A helical minibinder for a Pseudomonas HEPN domain protein

Our target was a HEPN domain-containing protein from Pseudomonas, possibly just one domain of the full protein. The site consisted of a stretch of helix and the loops on either side of it.

The target sequence: MAVDSSHFISEAAECLANASVSEIKLRASVSRAYYGLYHAGLIYADSIHVPPVSDMSGPSHKKLSAFFENNFHKDQGIRRNHRRLGYVMKQLHEQRVTADYRLNAEVAREVAEAHLNRCMSMLDLIATLKSAEAA

The starting binder, 87 residues long: MSEEEEKEYEKYAMKILLAIMGFGKNFVLLTENMSEAESAEIRRRYREHMERIAEFLKKNPVNEETLEELKKMIKEASEELKRLAKQ

Predicted structure:
């Protein structure tokens, strides 16, 4: 693997490193962080579902969040965490769409920082879920 | 692709995803009180049905006709799994 989710997150954090960053750097951070989460989420989804979510038709980001929001698991805790992951990924994807395409919107530093923290929190949740599936 | 065509594609792609996930839910509920030994044949047949469905979806466009055939395949598969569970 040439890159993984940690490389995307490191780049997102680097974009925020300077106290005086341009808005384009804030937008870059939002985009990088989201894609770090997206790729980790898709890899996890593909490991627990047949057929793999990545092989199914449909809009990539919406099908992934819908998968997690609707994926059934007999363990209520895992089911709740899947639904939470899907819901939060949908919100973070919308922030990425704003950062990448909505040129007239403002992306504040506080928003980019909160976005990065939420992406990292969801990556921790994915790691927990992967450990639970291995057990 | 026009805006209307994109909306139709998304509509049926999402319905197909949800139908497949519904089949998985039925399998889990059917086998939730069974041991691994009790559910082994049902689990094998479930995975075989899922593979057949995956091949069907690869060969067919994302539209209403595909969704309806998928629902039929899932219904027949679910009925087979239920029969196996009663043995």
């Amino acid at each position: 693997m040439a890159v993984d989710s940690s490389h995307f997150i490191s780049e997102a954090a680097e974009c925020l490193a300077n106290a005086s960053v341009s808005e384009i750097k804030l937008r870059a951070s939002v985009s990088r962080a989201y894609y770090g989460l997206y790729h980790a989420g898709l890899i996890y989804a593909d490991s627990i579902h047949v057929p793999p979510v990545s092989d199914m038709s449909g809009p990539s980001h919406k099908k992934l969040s819908a998968f997690f929001e609707n994926n059934f698991h007999k363990d209520q805790g895992i089911r709740r965490n899947h639904r939470r992951l899907g819901y939060v990924m949908k919100q973070l994807h919308e922030q990425r769409v704003t950062a990448d395409y909505r040129l007239n919107a403002e992306v504040a530093r506080e928003v980019a920082e909160a976005h990065l923290n939420r992406c990292m929190s969801m990556l921790d949740l994915i790691a927990t879920l992967k450990s639970a599936e291995a057990a | 692709m026009s805006e209307e065509e994109e909306k139709e594609y998304e509509k049926y792609a999402m319905k197909i995803l949800l139908a497949i996930m519904g089949f998985g839910k039925n399998f889990v509920l059917l086998t939730e009180n069974m041991s691994e030994a009790e559910s082994a044949e049902i689990r094998r047949r479930y995975r075989e049905h899922m593979e057949r469905i995956a091949e069907f979806l690869k060969k067919n466009p994302v539209n209403e006709e595909t969704l309806e055939e998928l629902k039929k395949m899932i219904k027949e598969a679910s009925e087979e799994l239920k029969r196996l569970a009663k043995q």

The target's helix presented K62, K63, A66, F67 and N70. The loop before it supplied H49, V50, P51 and M56 through P59, and the loop after it N71, F72 and K74. The binder lay across this surface mainly through its first helix, with M50 reaching in from its second.

Every structure and binding outcome here was computed, and none was measured in an assay. A script chose the mutations and applied them to the parent, meaning the best design so far. Only a mutant predicted to be better replaced the parent.

Our model suggested that E10D with M50Q left recognition of the target about the same. The shorter D10 still touched target P59 but lost the salt bridge to K62, while Q50 added a hydrogen bond to the backbone of target V50. Binder Y9 also let go of target G58, and binder A13 met S57. Gains and losses may have cancelled, and neither mutation was kept.

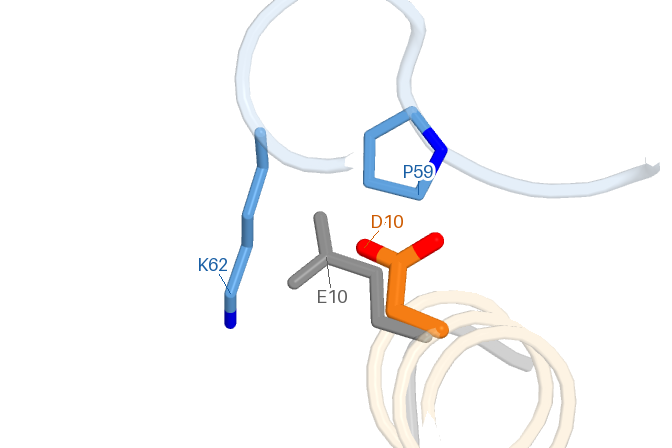
E10D beside target P59 and K62, with the old side chain gray, the new one orange and target residues blue. The close-ups each come from a single predicted structure, whose polar contacts are dashed; the text counts only contacts that most of the models share.

With M21I and M50F, predicted binding dropped sharply. In the parent, M21 had rested against target F67, N70 and N71, and M50 against V50. The mutant could not be placed reliably, so we could only infer that a branched isoleucine or a bulky ring fitted poorly where a flexible methionine had been.

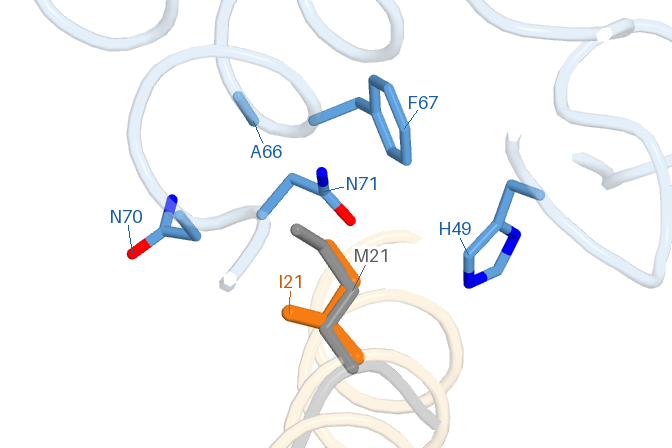
M21I with target H49, A66, F67, N70 and N71.

Building in M14Q and R47P made the binder a much looser partner in the model, with no dependable complex. M14 had lain against target K63, whereas R47 had no lasting contact. Glutamine may have weakened the packing, or proline may have disrupted the binder's second helix.

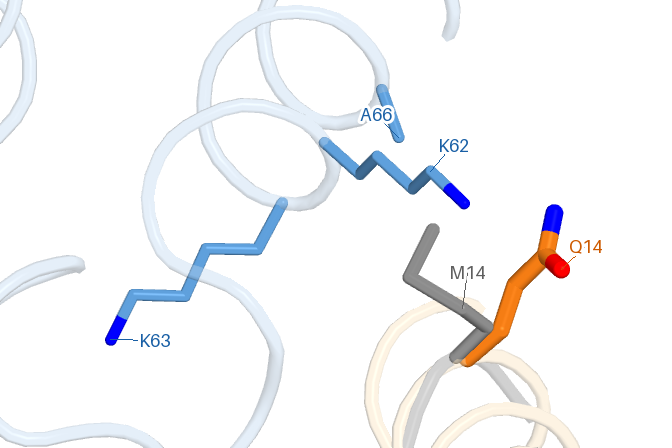
M14Q overlaid on the parent's pose, near target K62, K63 and A66.

Next came A13V with M21A, a large predicted step back from the parent. A13 had only grazed target S57 and G58, and an alanine at 21 would hardly fill the space beside target F67. Crowding or a cavity was plausible, but the structure was too uncertain to tell.

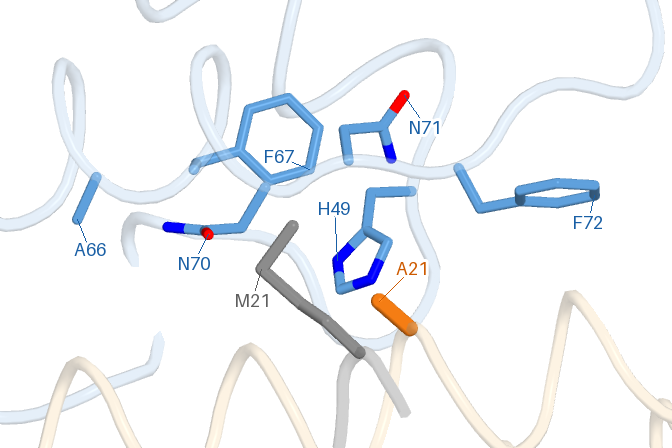
M21A with target H49, A66, F67, N70, N71 and F72.

The L29M mutant was expected to bind about as tightly as the parent. Methionine leaned on target F72 just as leucine had, suggesting that either greasy side chain served. Binder E10 gained some packing against target K62, but the parent stayed.

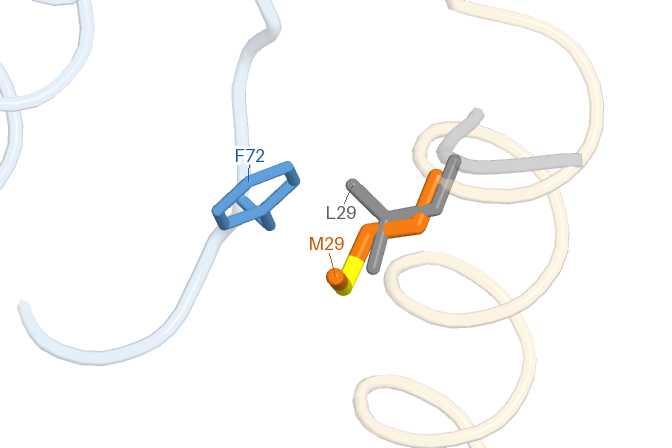
L29M beside target F72.

The model suggested that V28Y with V62Q hindered recognition. V28 had sat against target F72, while V62, in a binder loop, had merely brushed S57. Tyrosine may have been too large, although there was no trustworthy pose to check and two mutations were involved.

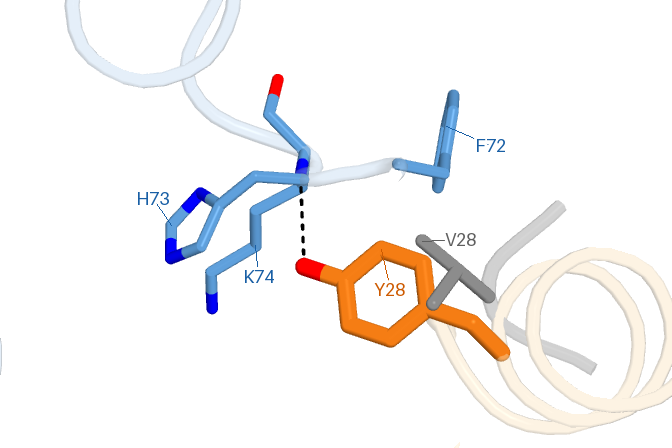
V28Y with target F72, H73 and K74.

Given V28F alone, computed binding fell. The ring reached both target F72 and K74, but binder M50 lost its hold on target V50. Extra bulk at this end of the helix perhaps shifted the binder, buying one contact at the price of another.

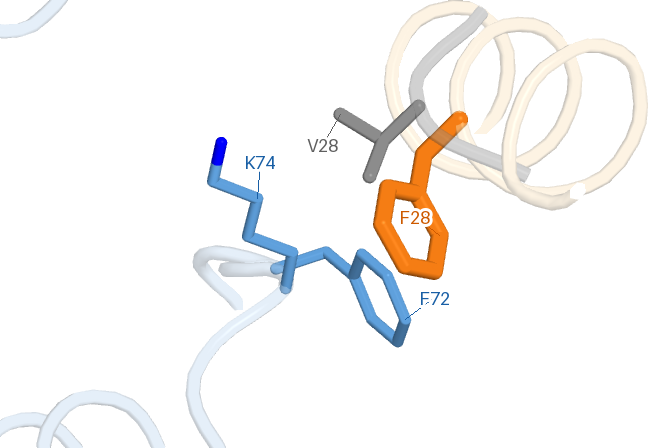
V28F with target F72 and K74.

Once A13I and V28I were introduced, the target was predicted to find the binder a far looser partner. Both enlarged a side chain, one near target S57 and G58 and the other against F72. No reliable pose emerged, so crowding at either position remained a guess.

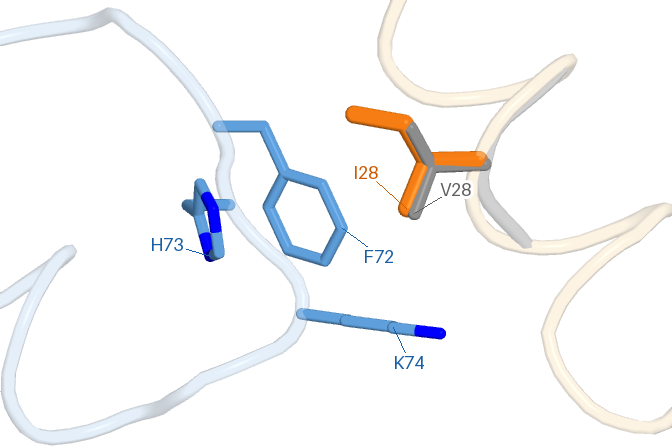
V28I superimposed on the parent's pose, near target F72, H73 and K74.

The pair I20K and V28A was a severe computed regression, without a credible docked structure. I20 had covered target M56, and V28 had met F72. Putting a charge beside methionine and trimming the contact with an aromatic ring could each have cost hydrophobic packing.

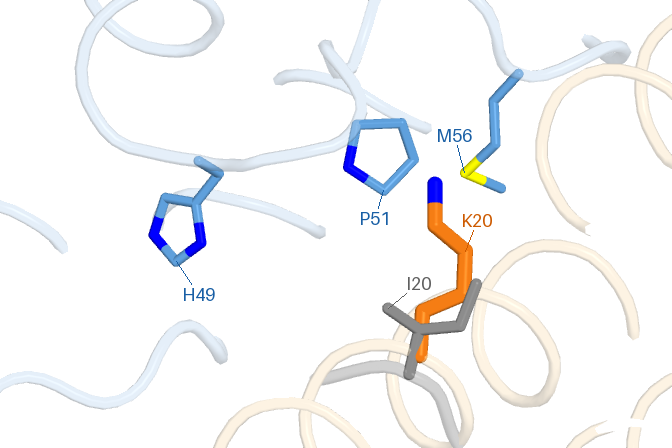
I20K with target H49, P51 and M56.

We would have expected the Y9F and L17K mutant, going by the model, to bind far more weakly. Its placement was unresolved. In the parent, Y9 had hydrogen-bonded to the backbone of target G58, and L17 had nestled against M56 and K63. Phenylalanine lacked the hydroxyl, and the new lysine may have been repelled by target K63.

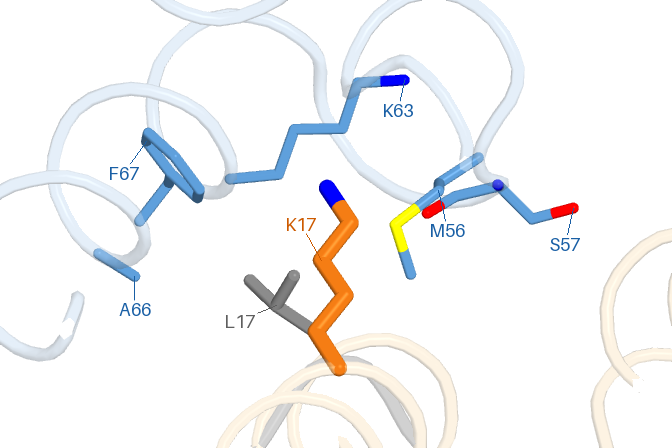
L17K laid over the parent's pose, with target M56, S57, K63, A66 and F67.

Our model indicated that G24N with M50Q enhanced recognition, and this mutant became the parent. Where glycine had made no steady contact, N24 hydrogen-bonded to target H49. Q50 stayed against target V50 and bonded to its backbone. Both amides thus found polar partners on one target loop. M50Q had earlier brought no net gain alongside E10D, but neither of the present mutations was tested alone.

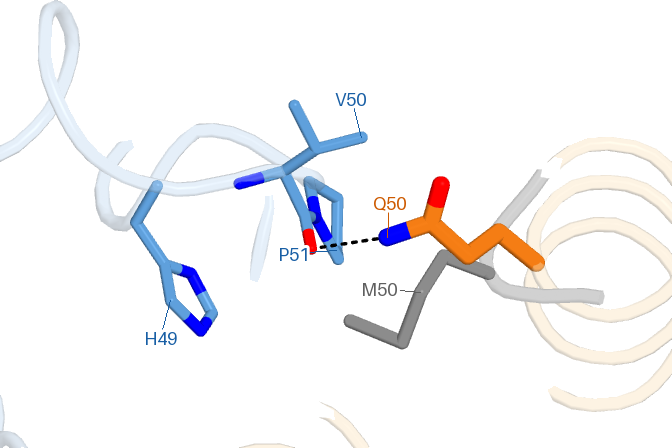
M50Q with target H49, V50 and P51.

With Y9R, predicted binding rose, and the mutation was carried forward. The contacts did not explain this. Arginine only skimmed target S57, the tyrosine's hydrogen bond to G58 was gone, and binder Q50 lost its bond to the target backbone as well.

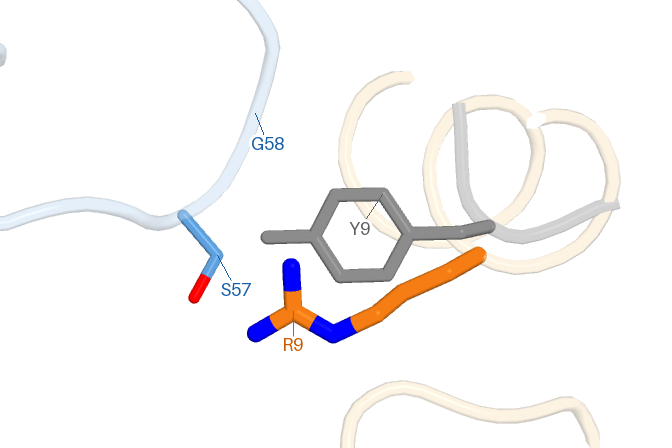
Y9R beside target S57 and G58.

Engineering in I16T and K25M gave a much looser partner in the prediction. Yet binder position 16 still grazed target M56, and position 25 still lay on F72, so the contacts offered no explanation. Threonine's weaker preference for helices, or the loss of lysine's charge, might have mattered.

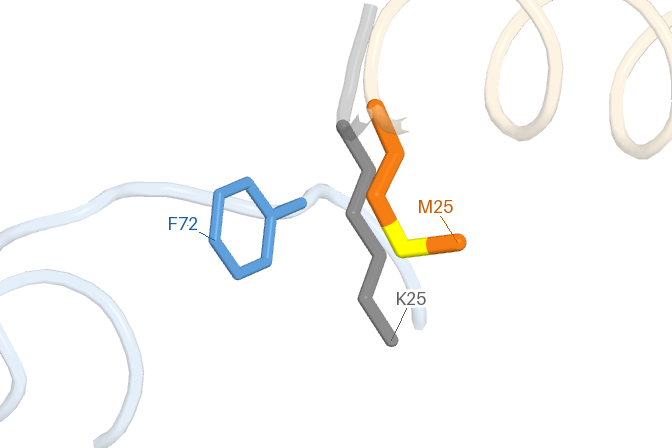
K25M beside target F72.

Then came V28F with E79K, a predicted regression from the parent. V28 by now touched both target F72 and K74, and phenylalanine kept only F72. Position 79, on the binder's third helix, made no stable contact either way. The result agreed with that for V28F alone.

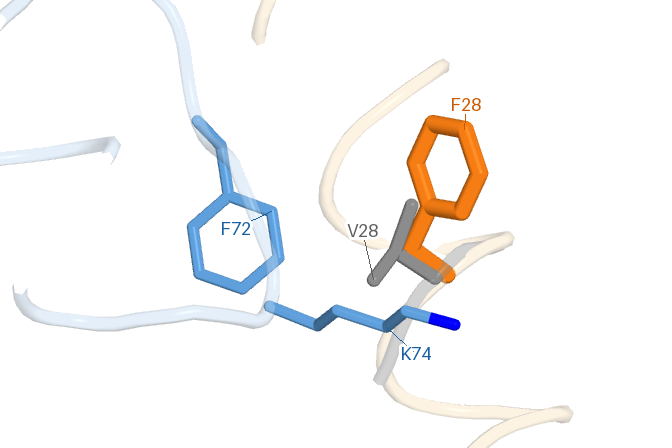
V28F next to target F72 and K74.

The mutant carrying E10D and M21L was expected to bind more tightly, and it took over as parent. L21 retained target F67, N70 and N71 and added H49, while D10 remained on P59. Binder M14 gained target K62, and binder Q50 recovered its backbone bond to V50. Leucine plausibly filled the space more snugly than methionine, though the gain belonged to the pair.

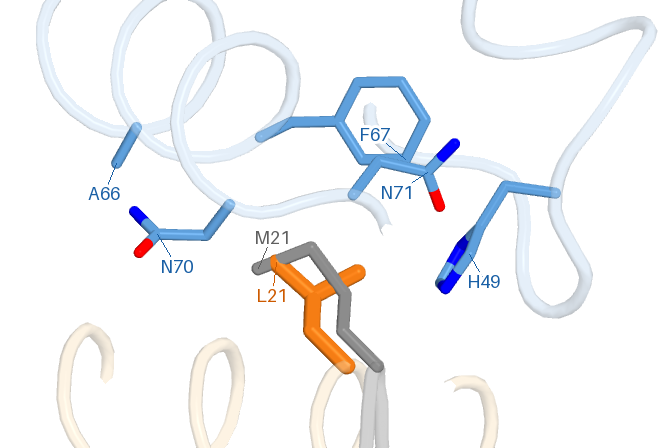
M21L with target H49, A66, F67, N70 and N71.

The model suggested that L21Y with K25I badly hindered recognition, leaving no convincing pose. Tyrosine may have overfilled the leucine's place by target H49 and F67. Isoleucine also removed the long, charged side chain that had lain along target F72.

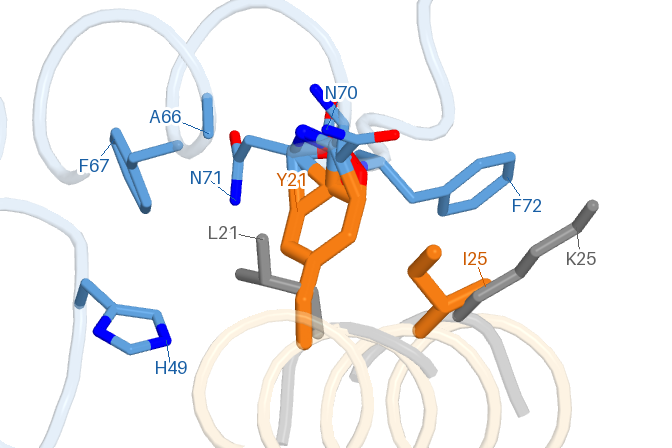
L21Y and K25I with target H49, A66, F67, N70, N71 and F72.

Given L17M and L21H, modelled binding fell steeply, and the complex was again uncertain. One leucine had engaged target M56 and K63, the other the patch around F67. A polar ring may have suited that patch poorly, but the mutation at 17 could have contributed too.

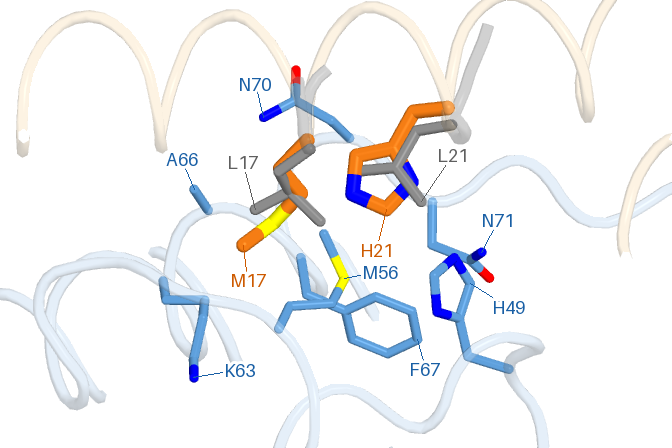
L21H and L17M with target H49, M56, K63, A66, F67, N70 and N71.

With Y46F and E51L built into its second helix, the binder was predicted to be a tighter partner, and both were kept. Position 46 had no steady target contact before or after, and L51 gained only a glancing touch on target V50. Binder N24 moved its hydrogen bond from the backbone of target F72 back to H49, while Q50 lost its backbone bond. These shifts explained little, and the greasier residues may instead have helped the binder's own packing.

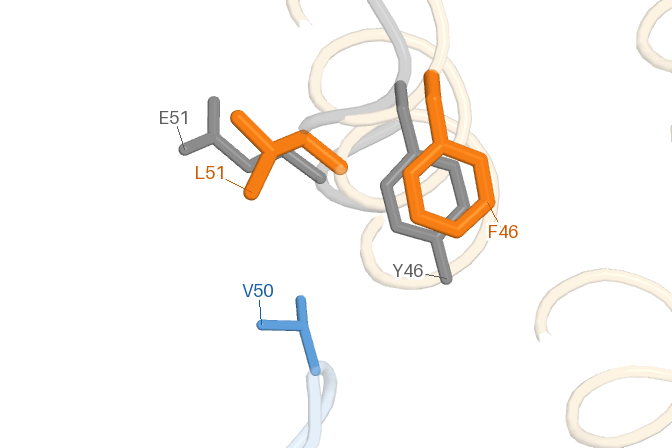
E51L and Y46F with target V50.

The pair L18Y and I20S amounted to no real predicted change, so the parent stood. Y18 kept target N70 and added A66. S20 traded faint contacts with target H49, V50 and M56 for a hydrogen bond to H49, and binder L21 regained N71. The cost of taking polar groups out of water may have offset these additions.

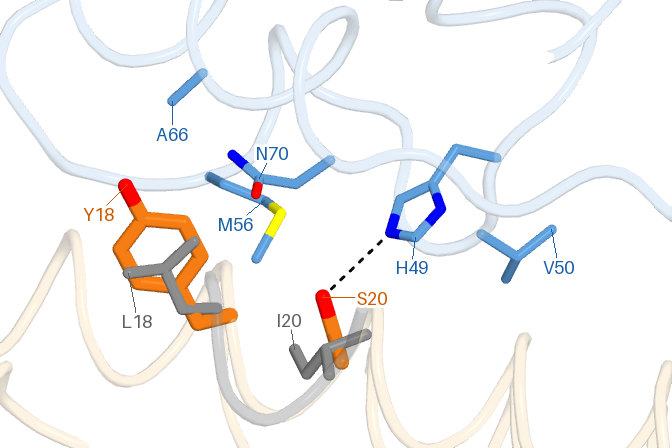
I20S and L18Y with target H49, V50, M56, A66 and N70.

The best design overall carried Y9R, E10D, M21L, G24N, Y46F, M50Q and E51L. It was predicted to bind far better than the start, through a confidently modelled interface.

Its sequence: MSEEEEKERDKYAMKILLAILGFNKNFVLLTENMSEAESAEIRRRFREHQLRIAEFLKKNPVNEETLEELKKMIKEASEELKRLAKQ

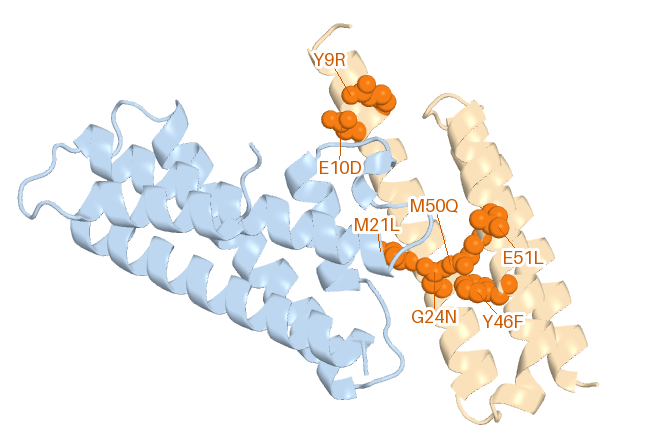
The whole final complex, with the target pale blue, the binder pale orange and side chains that differ from the start as orange spheres.

So what did this target want? The predictions favored a largely hydrophobic face on the binder's first helix, with M14 on target P59, K62 and K63, L17 on M56 and K63, and L21 on H49, F67 and N70. Binder K25, a compact V28 and leucine or methionine at 29 gathered around target F72. They also favored amides facing the target's first loop, with binder N24 bonding to H49 and Q50 resting on V50. The preferred design had R9, F46 and L51 for less visible reasons, and it managed without a salt bridge from position 10.

The predictions disfavored aromatic bulk at binder position 28 most clearly. Other warnings came only from paired mutations and were less certain: enlarging A13, putting lysine at 17 or 20, replacing K25, placing proline in the second helix, and giving position 21 alanine, isoleucine or a ring instead of leucine or methionine.